User: A tyrosine on one of this target's loops lies against the first helix of a 77-residue minibinder. The target is a DUF3788 domain-containing protein from Enterococcaceae.

Target sequence: MSLSIFDDKTLMPTDALVERHCNHQQYELWQAIRQLINESYPKITEEWKFYSKKAGWSLVIKSNKRTLIYLIPAQDTIKVNFVFGQKATEVILKENFSVTVQESLKEATSYAEGRPIMFDIVDHEDVDEVRRLLAIKYTN

Starting binder: DLERAIRDIIEELKMFGADKIADFRKGSGDGDLEIYFEVDGYEVKVKIPRDEDDDDDLEELIDALANLLAILQKARQ

Computed backbone of the complex, before any changes:
Amino acid sequence: MSLSIFDDKTLMPTDALVERHCNHQQYELWQAIRQLINESYPKITEEWKFYSKKAGWSLVIKSNKRTLIYLIPAQDTIKVNFVFGQKATEVILKENFSVTVQESLKEATSYAEGRPIMFDIVDHEDVDEVRRLLAIKYTN
Amino acid sequence: DLERAIRDIIEELKMFGADKIADFRKGSGDGDLEIYFEVDGYEVKVKIPRDEDDDDDLEELIDALANLLAILQKARQ
Repeated sequence: MSLSIFDDKTLMPTDALVERHCNHQQYELWQAIRQLINESYPKITEEWKFYSKKAGWSLVIKSNKRTLIYLIPAQDTIKVNFVFGQKATEVILKENFSVTVQESLKEATSYAEGRPIMFDIVDHEDVDEVRRLLAIKYTN
Repeated sequence: DLERAIRDIIEELKMFGADKIADFRKGSGDGDLEIYFEVDGYEVKVKIPRDEDDDDDLEELIDALANLLAILQKARQ
């Protein structure tokens, strides 16, 4: 099974395909993240990118030329990935983020300038964590 | 060091099947540094400015490479 539900390199996903292949709650959370980004940051672009047959397609969201977040329509869930540098990592560790976020940062293979945080979005509390992480990404 | 981080991530990517990577080239003239690799039939070409003082471009490259590595690691599970 591919990480993304979309594993065909010849068929770039559309919003309609995401809505059809996600359940109602997953699609609502997917849309909530996209909406909060479009409301909060300027010059938003979204681009689907195919990584491999096993990884599939992910949605890359940028403000101007800076990547903010990667969204993955995964099997039975929505996943997000962020990449943080050292300064942002220090900010995240000082703030009250979930155990999942803190453990991801501590367990990441330490490229101090490229630490990924990947986690599932299962409710609006997770969307609120995304909002806070976006602010740190945008300013650091 | 941003350039060292890039090299380290590329070495890890080779372990996850990014097996057609052209060497990281340092241009002696006007040429940019170019990174090529192939993962599962996809070629990725990334151009790195020769002027290493442009940290924004290097940070964006690190973002893309670190994400690629994280996604490949996750998909392996």

How do the two meet?

Expert: That tyrosine, the target's Tyr111, touches the binder's Asp8 and Ile9 and hydrogen-bonds to its Glu12. The binder's second helix lies across the target's strands, making polar contacts around the target's Thr67 and Tyr70 and nonpolar ones toward its Leu3 and Met118. Every structure and outcome here is computed, with each verdict coming from a predicted interface and none from an experiment.

User: Each mutant carries replacements in the binder and is compared with the working design, the best so far. What about isoleucine 9 to tyrosine with aspartate 40 to threonine?

Expert: Predicted affinity decreases sharply, and no reliable complex emerges. Ile9 rests against the target's Tyr111, while loop residue Asp40 only grazes its Ser52 and Lys54. An aromatic ring may crowd Tyr111, but either replacement could be responsible.

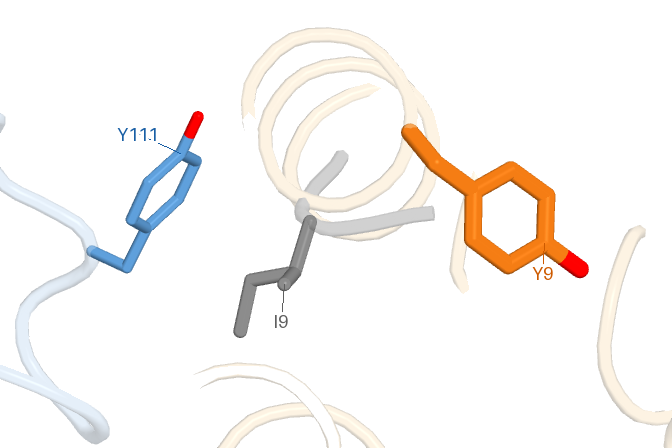
Isoleucine 9 to tyrosine near the target's Tyr111, overlaid on the earlier pose, with the old side chain gray, the new one orange and target residues blue. Each close-up shows one of several predicted models, with close polar atoms joined by dashes; only those that persist from model to model count as bonds in the text.

User: And aspartate 8 to tyrosine with aspartate 40 to glycine?

Expert: This mutant underperforms in silico. Tyr8 touches the target's Tyr111 as Asp8 does, and Gly40 gives up only a marginal contact, so the contacts offer little explanation.

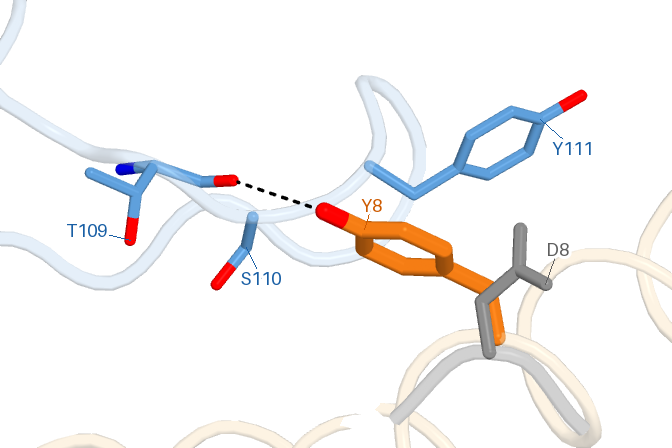
Aspartate 8 to tyrosine, with the target's Thr109, Ser110 and Tyr111.

User: Tyrosine 42 to leucine, plus leucine 69 to valine?

Expert: The pair is predicted to be harmless but no better, so the starting design stays. On its strand, Leu42 keeps the target's Phe50 and trades Lys9 for Tyr51, suggesting that a ring is dispensable here. Val69 loses only a faint touch on the target's Tyr111.

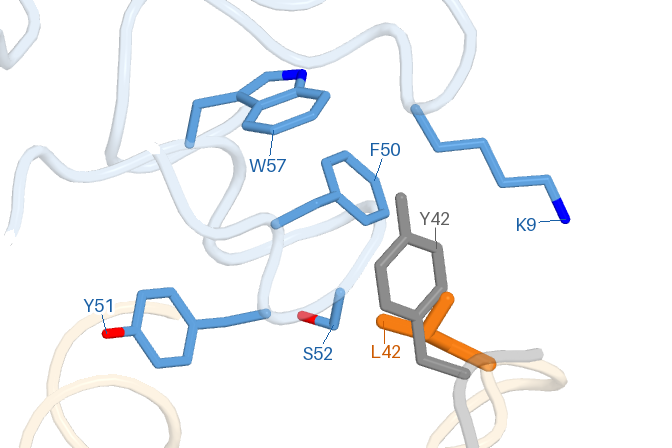
Tyrosine 42 to leucine, with the target's Lys9, Phe50 and Tyr51.

User: What do glycine 41 to aspartate and alanine 70 to leucine do?

Expert: They are predicted to improve binding, and both enter the working design. Gly41 has no lasting contact, whereas Asp41 forms a salt bridge with the target's Lys9 and touches Phe50. Leu70 extends alanine's contact with the target's Pro116 to Ile117 and Met118. Both charge pairing and wider nonpolar coverage plausibly contribute.

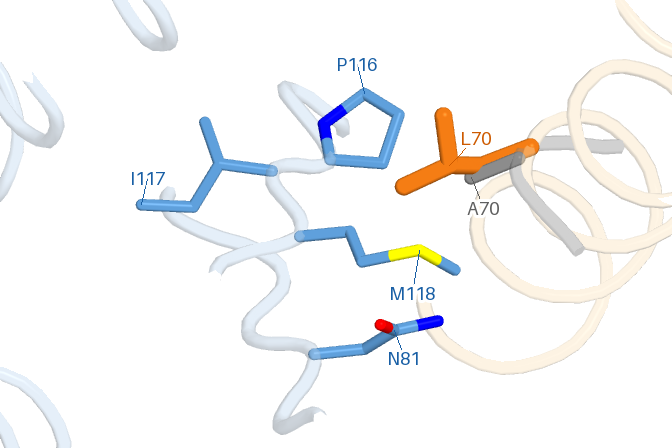
Alanine 70 to leucine, with the target's Pro116, Ile117 and Met118.

User: From there, alanine 66 to isoleucine and leucine 70 to glutamine?

Expert: The calculation disfavors them. In the second helix, Ala66 sits against the target's Val83, Gly114 and Pro116, and Ile66 adds Tyr111. Gln70 keeps the target's Pro116 but loses Ile117 and Met118, perhaps because an amide suits that nonpolar patch poorly.

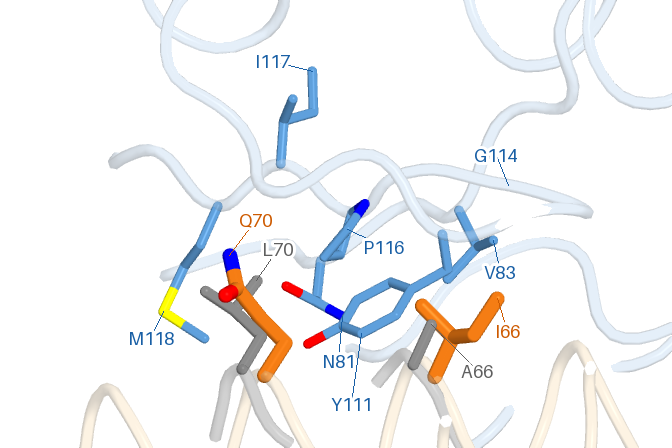
Alanine 66 to isoleucine and leucine 70 to glutamine, with the target's Val83, Tyr111, Pro116 and Met118.

User: How about aspartate 1 to glutamate with asparagine 67 to leucine?

Expert: These are predicted to be very harmful, leaving the binder's placement uncertain. Asp1 merely brushes the target's Ala112, but Asn67 hydrogen-bonds to its Tyr51 and Asn81. Leucine's side chain cannot make those bonds, so it is the likelier cause.

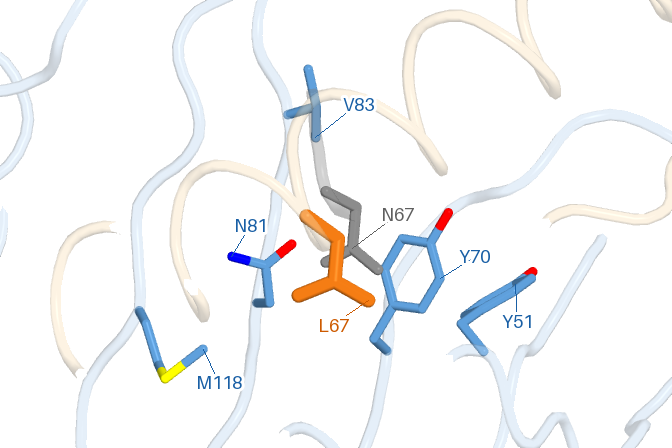
Asparagine 67 to leucine, with the target's Tyr51, Tyr70 and Asn81.

User: Valine 39 to phenylalanine and isoleucine 71 to glycine?

Expert: Predicted affinity decreases steeply, with no dependable docking. Strand residue Val39 hardly reaches the target's Tyr51, whereas Ile71 nestles among its Leu3, Tyr51, Ala55 and Ile72. Glycine would empty that space and could loosen the helix.

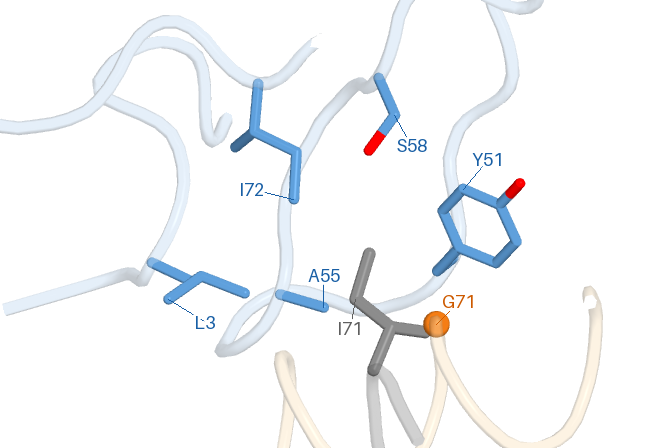
Isoleucine 71 to glycine, overlaid on the earlier pose, with the target's Leu3, Tyr51, Ala55 and Ile72.

User: What happens with isoleucine 9 to leucine and alanine 66 to glutamine?

Expert: The mutant is strongly disfavored by the calculation, which finds no convincing arrangement. Leucine reshapes the contact with the target's Tyr111, and glutamine brings a long polar group to the spot alanine fills beside the target's Val83 and Pro116. Either might spoil the fit.

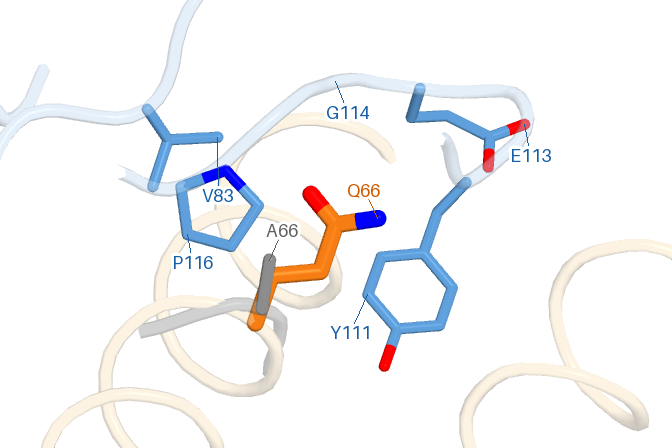
Alanine 66 to glutamine, with the target's Val83, Gly114 and Pro116.

User: And isoleucine 9 to leucine with alanine 66 to methionine?

Expert: This also underperforms badly in silico. Leu9 still meets the target's Tyr111, and Met66 additionally reaches Tyr111 and Glu113. However, the binder's Leu2, Ala5 and Asp8 lose hold of that same loop, so the added bulk may displace the first helix.

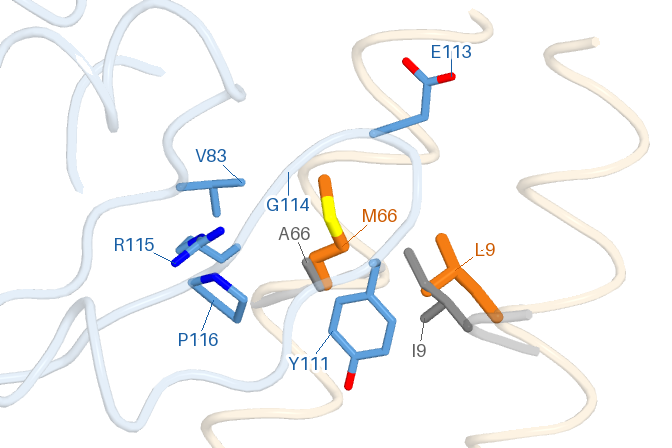
Alanine 66 to methionine and isoleucine 9 to leucine, with the target's Val83, Tyr111 and Glu113.

User: Aspartate 41 to alanine, together with asparagine 67 to aspartate?

Expert: They are predicted to impair binding severely, and the modelled complex is unreliable. Ala41 cannot pair with the target's Lys9. Asp67 keeps asparagine's shape but adds charge and cannot donate a side-chain hydrogen bond, which may matter beside the target's Tyr51 and Asn81.

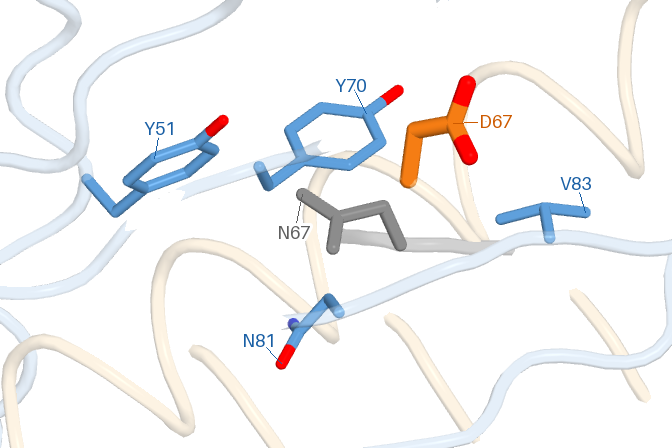
Asparagine 67 to aspartate, overlaid on the earlier pose, with the target's Tyr51, Tyr70 and Asn81.

User: What about leucine 69 to methionine and leucine 70 to isoleucine?

Expert: Predicted affinity decreases greatly, and no trustworthy placement remains. Leu69 touches the target's Tyr111, and Leu70 spans its Pro116 to Met118. Both replacements stay nonpolar, so shape may be the issue, such as isoleucine's branching next to the helix backbone.

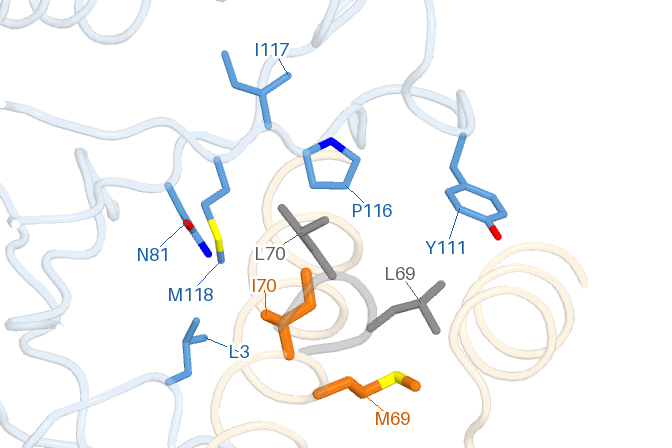
Leucine 70 to isoleucine and leucine 69 to methionine, overlaid on the earlier pose, with the target's Tyr111, Pro116 and Met118.

User: Glutamate 60 to glutamine with leucine 70 to glutamine?

Expert: The calculation heavily disfavors this mutant and cannot place it with confidence. Glu60, in the second helix, forms a salt bridge with the target's Lys62 and hydrogen-bonds to Thr67. Gln60 removes that charge, while Gln70 again puts an amide on a nonpolar patch; both may cost something.

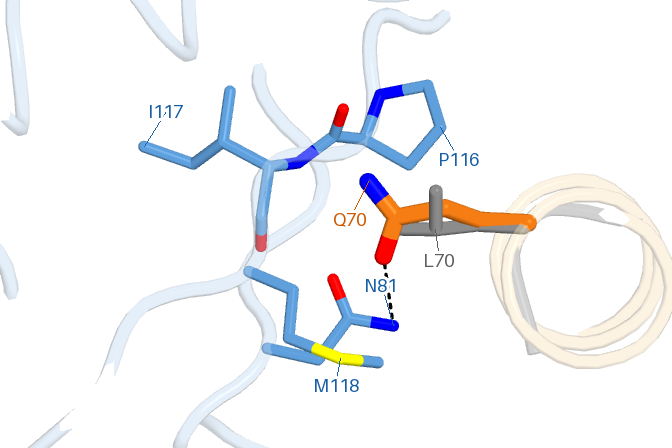
Leucine 70 to glutamine, with the target's Pro116, Ile117 and Met118.

User: Isoleucine 9 to valine and aspartate 41 to proline?

Expert: The pair is predicted to be very harmful, with no credible bound structure. Valine offers the target's Tyr111 less surface. Proline forfeits the salt bridge to the target's Lys9 and may distort the binder's loop.

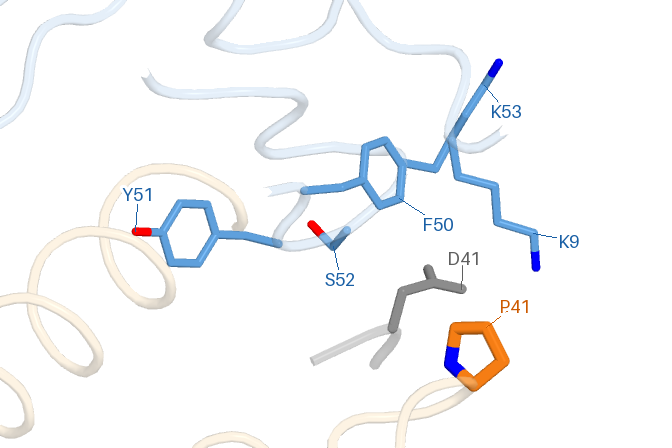
Aspartate 41 to proline, overlaid on the earlier pose, with the target's Lys9, Phe50 and Tyr51.

User: And isoleucine 9 to valine with isoleucine 71 to leucine?

Expert: It underperforms in silico by a wide margin. Val9 no longer holds the target's Tyr111, and Leu71 keeps Tyr51 while losing Leu3, Ala55 and Ile72. A new salt bridge from Asp40 to the target's Lys54 apparently cannot offset the thinner packing.

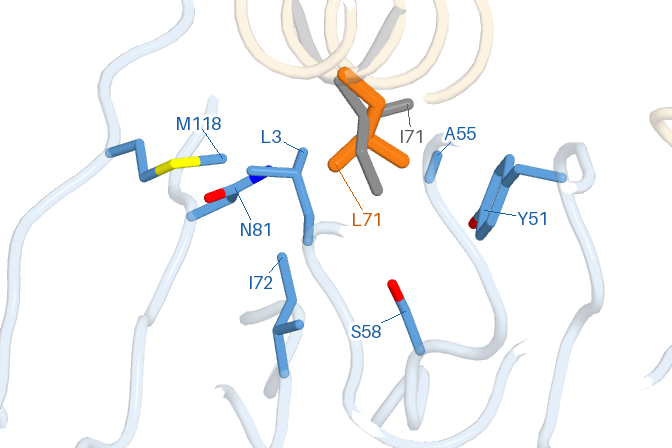
Isoleucine 71 to leucine, with the target's Leu3, Tyr51, Ala55 and Ile72.

User: Aspartate 8 to glutamate, plus lysine 74 to valine?

Expert: These are predicted to impair binding. Val74, late in the second helix, keeps the target's Met118 and adds Leu3, but Glu8 slips off Tyr111. The binder's Asp41 also loses the target's Lys9 and Phe50, which may outweigh the gain.

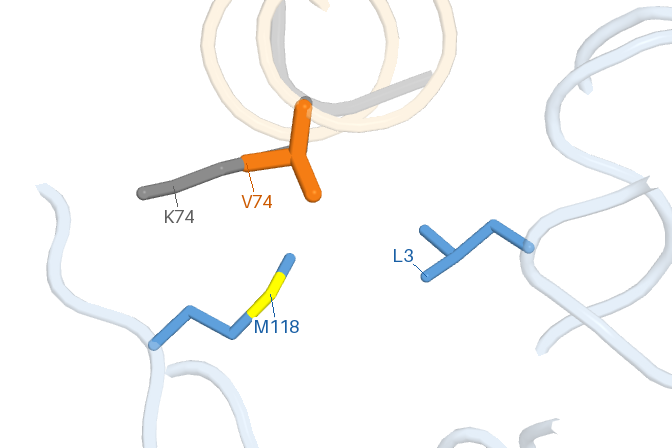
Lysine 74 to valine, with the target's Leu3 and Met118.

User: How do glutamate 59 to asparagine and asparagine 67 to leucine fare?

Expert: Predicted affinity decreases drastically, and the docking is uncertain. Asn59 removes a negative charge near the target's Glu113, which should ease repulsion. Leu67, though, again sacrifices the hydrogen bonds to the target's Tyr51 and Asn81, strengthening the suspicion that they matter.

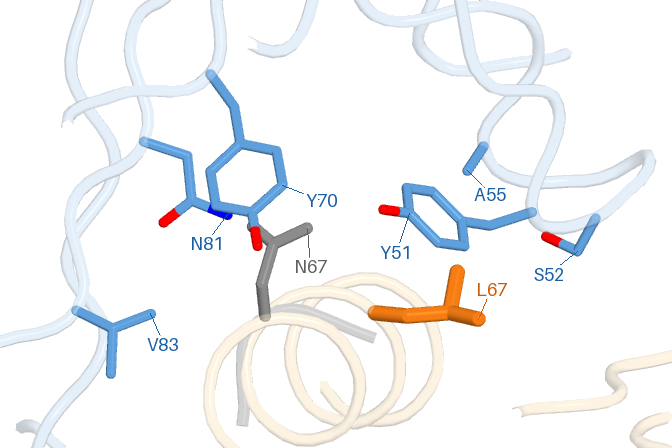
Asparagine 67 to leucine, with the target's Tyr51, Tyr70 and Asn81.

User: Alanine 5 to glutamate and glutamate 60 to aspartate?

Expert: This mutant outperforms the working design in silico and replaces it. In the first helix, Ala5 touches only the target's Ala112; Glu5 also meets Tyr111 and Glu113 and hydrogen-bonds to the backbone of Ala112, Glu113 and Gly114. A carboxylate suits exposed backbone NH groups, which may explain the gain. The shorter Asp60 loses contact with the target's Arg66 but preserves the Lys62 salt bridge and Thr67 hydrogen bonds.

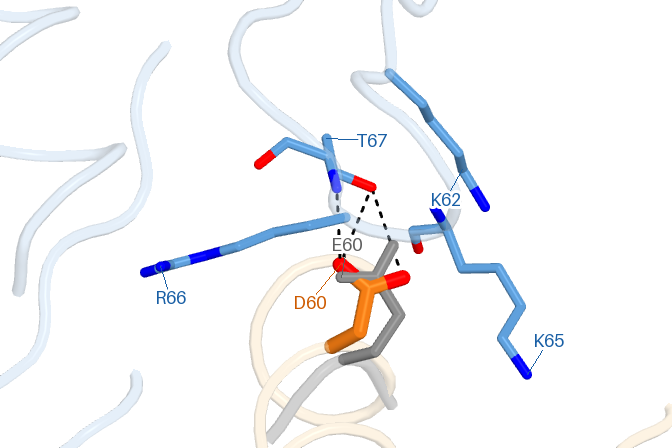
Glutamate 60 to aspartate, with the target's Lys62, Arg66 and Thr67.

User: What about alanine 64 to glutamine with alanine 66 to methionine?

Expert: They are predicted to be harmful. Ala64 only skims the target's Tyr70, and Gln64 gains a hydrogen bond to it through the binder's backbone. Met66 again reaches the target's Tyr111 and Glu113, while the binder's Glu5 loses its bonds to the Glu113 and Gly114 backbone, suggesting competition for space.

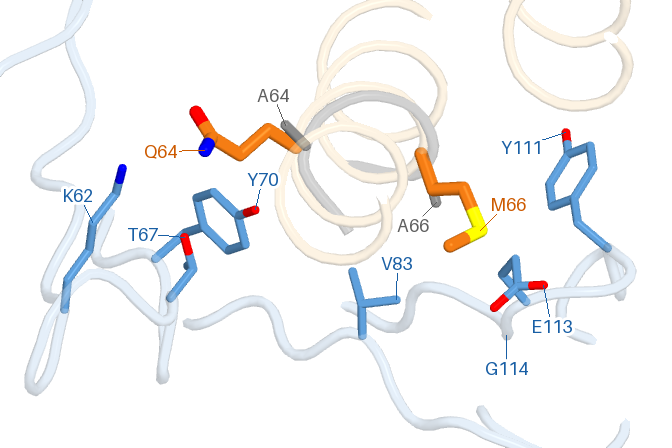
Alanine 66 to methionine and alanine 64 to glutamine, with the target's Tyr70, Tyr111 and Glu113.

User: Leucine 68 to histidine and alanine 75 to isoleucine?

Expert: The calculation strongly disfavors them. His68 still touches the target's Tyr51, and Ile75 adds Leu3 to alanine's contacts with Lys54 and Ala55. Yet the binder shifts, and its Glu5 loses the target's Tyr111 and the bond to Ala112. Extra bulk at the helix end may contribute.

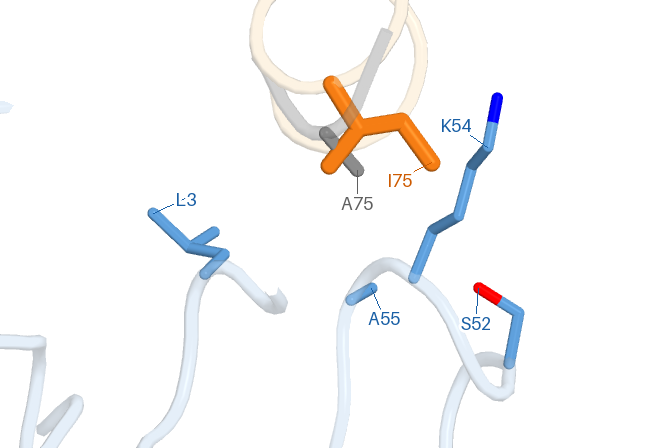
Alanine 75 to isoleucine, with the target's Leu3, Lys54 and Ala55.

User: Which design is best overall, and what does this target want?

Expert: The best combines alanine 5 to glutamate, glycine 41 to aspartate, glutamate 60 to aspartate and alanine 70 to leucine. It far outperforms the start in silico, with a confidently predicted interface.

Final binder: DLEREIRDIIEELKMFGADKIADFRKGSGDGDLEIYFEVDDYEVKVKIPRDEDDDDDLEDLIDALANLLLILQKARQ

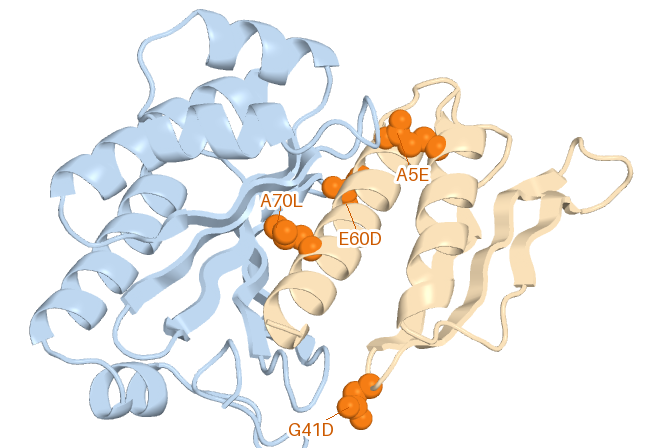
The whole final complex, with the target pale blue, the binder pale orange and side chains that differ from the start as orange spheres.

Because replacements come in pairs, individual preferences are inferences. Along the target's Tyr111 loop, the predictions favor a binder with glutamate at 5 to meet the backbone, isoleucine at 9 against the ring and a small alanine at 66. They favor acidic side chains at 41 and 60, facing the target's Lys9 and Lys62, and asparagine at 67 between its Tyr51 and Asn81. The binder's Asp63, never varied, pairs with the target's Lys137 and bonds to its Tyr70.

For nonpolar packing, the predictions favor leucine at 70 over the target's Pro116 and Ile117, and isoleucine at 71 against its Leu3 and Tyr51. They argue against enlarging 66, neutralizing 41 or 60, losing the amide at 67, making 70 polar, or assuming that similar hydrophobic residues are interchangeable at 9, 70 and 71.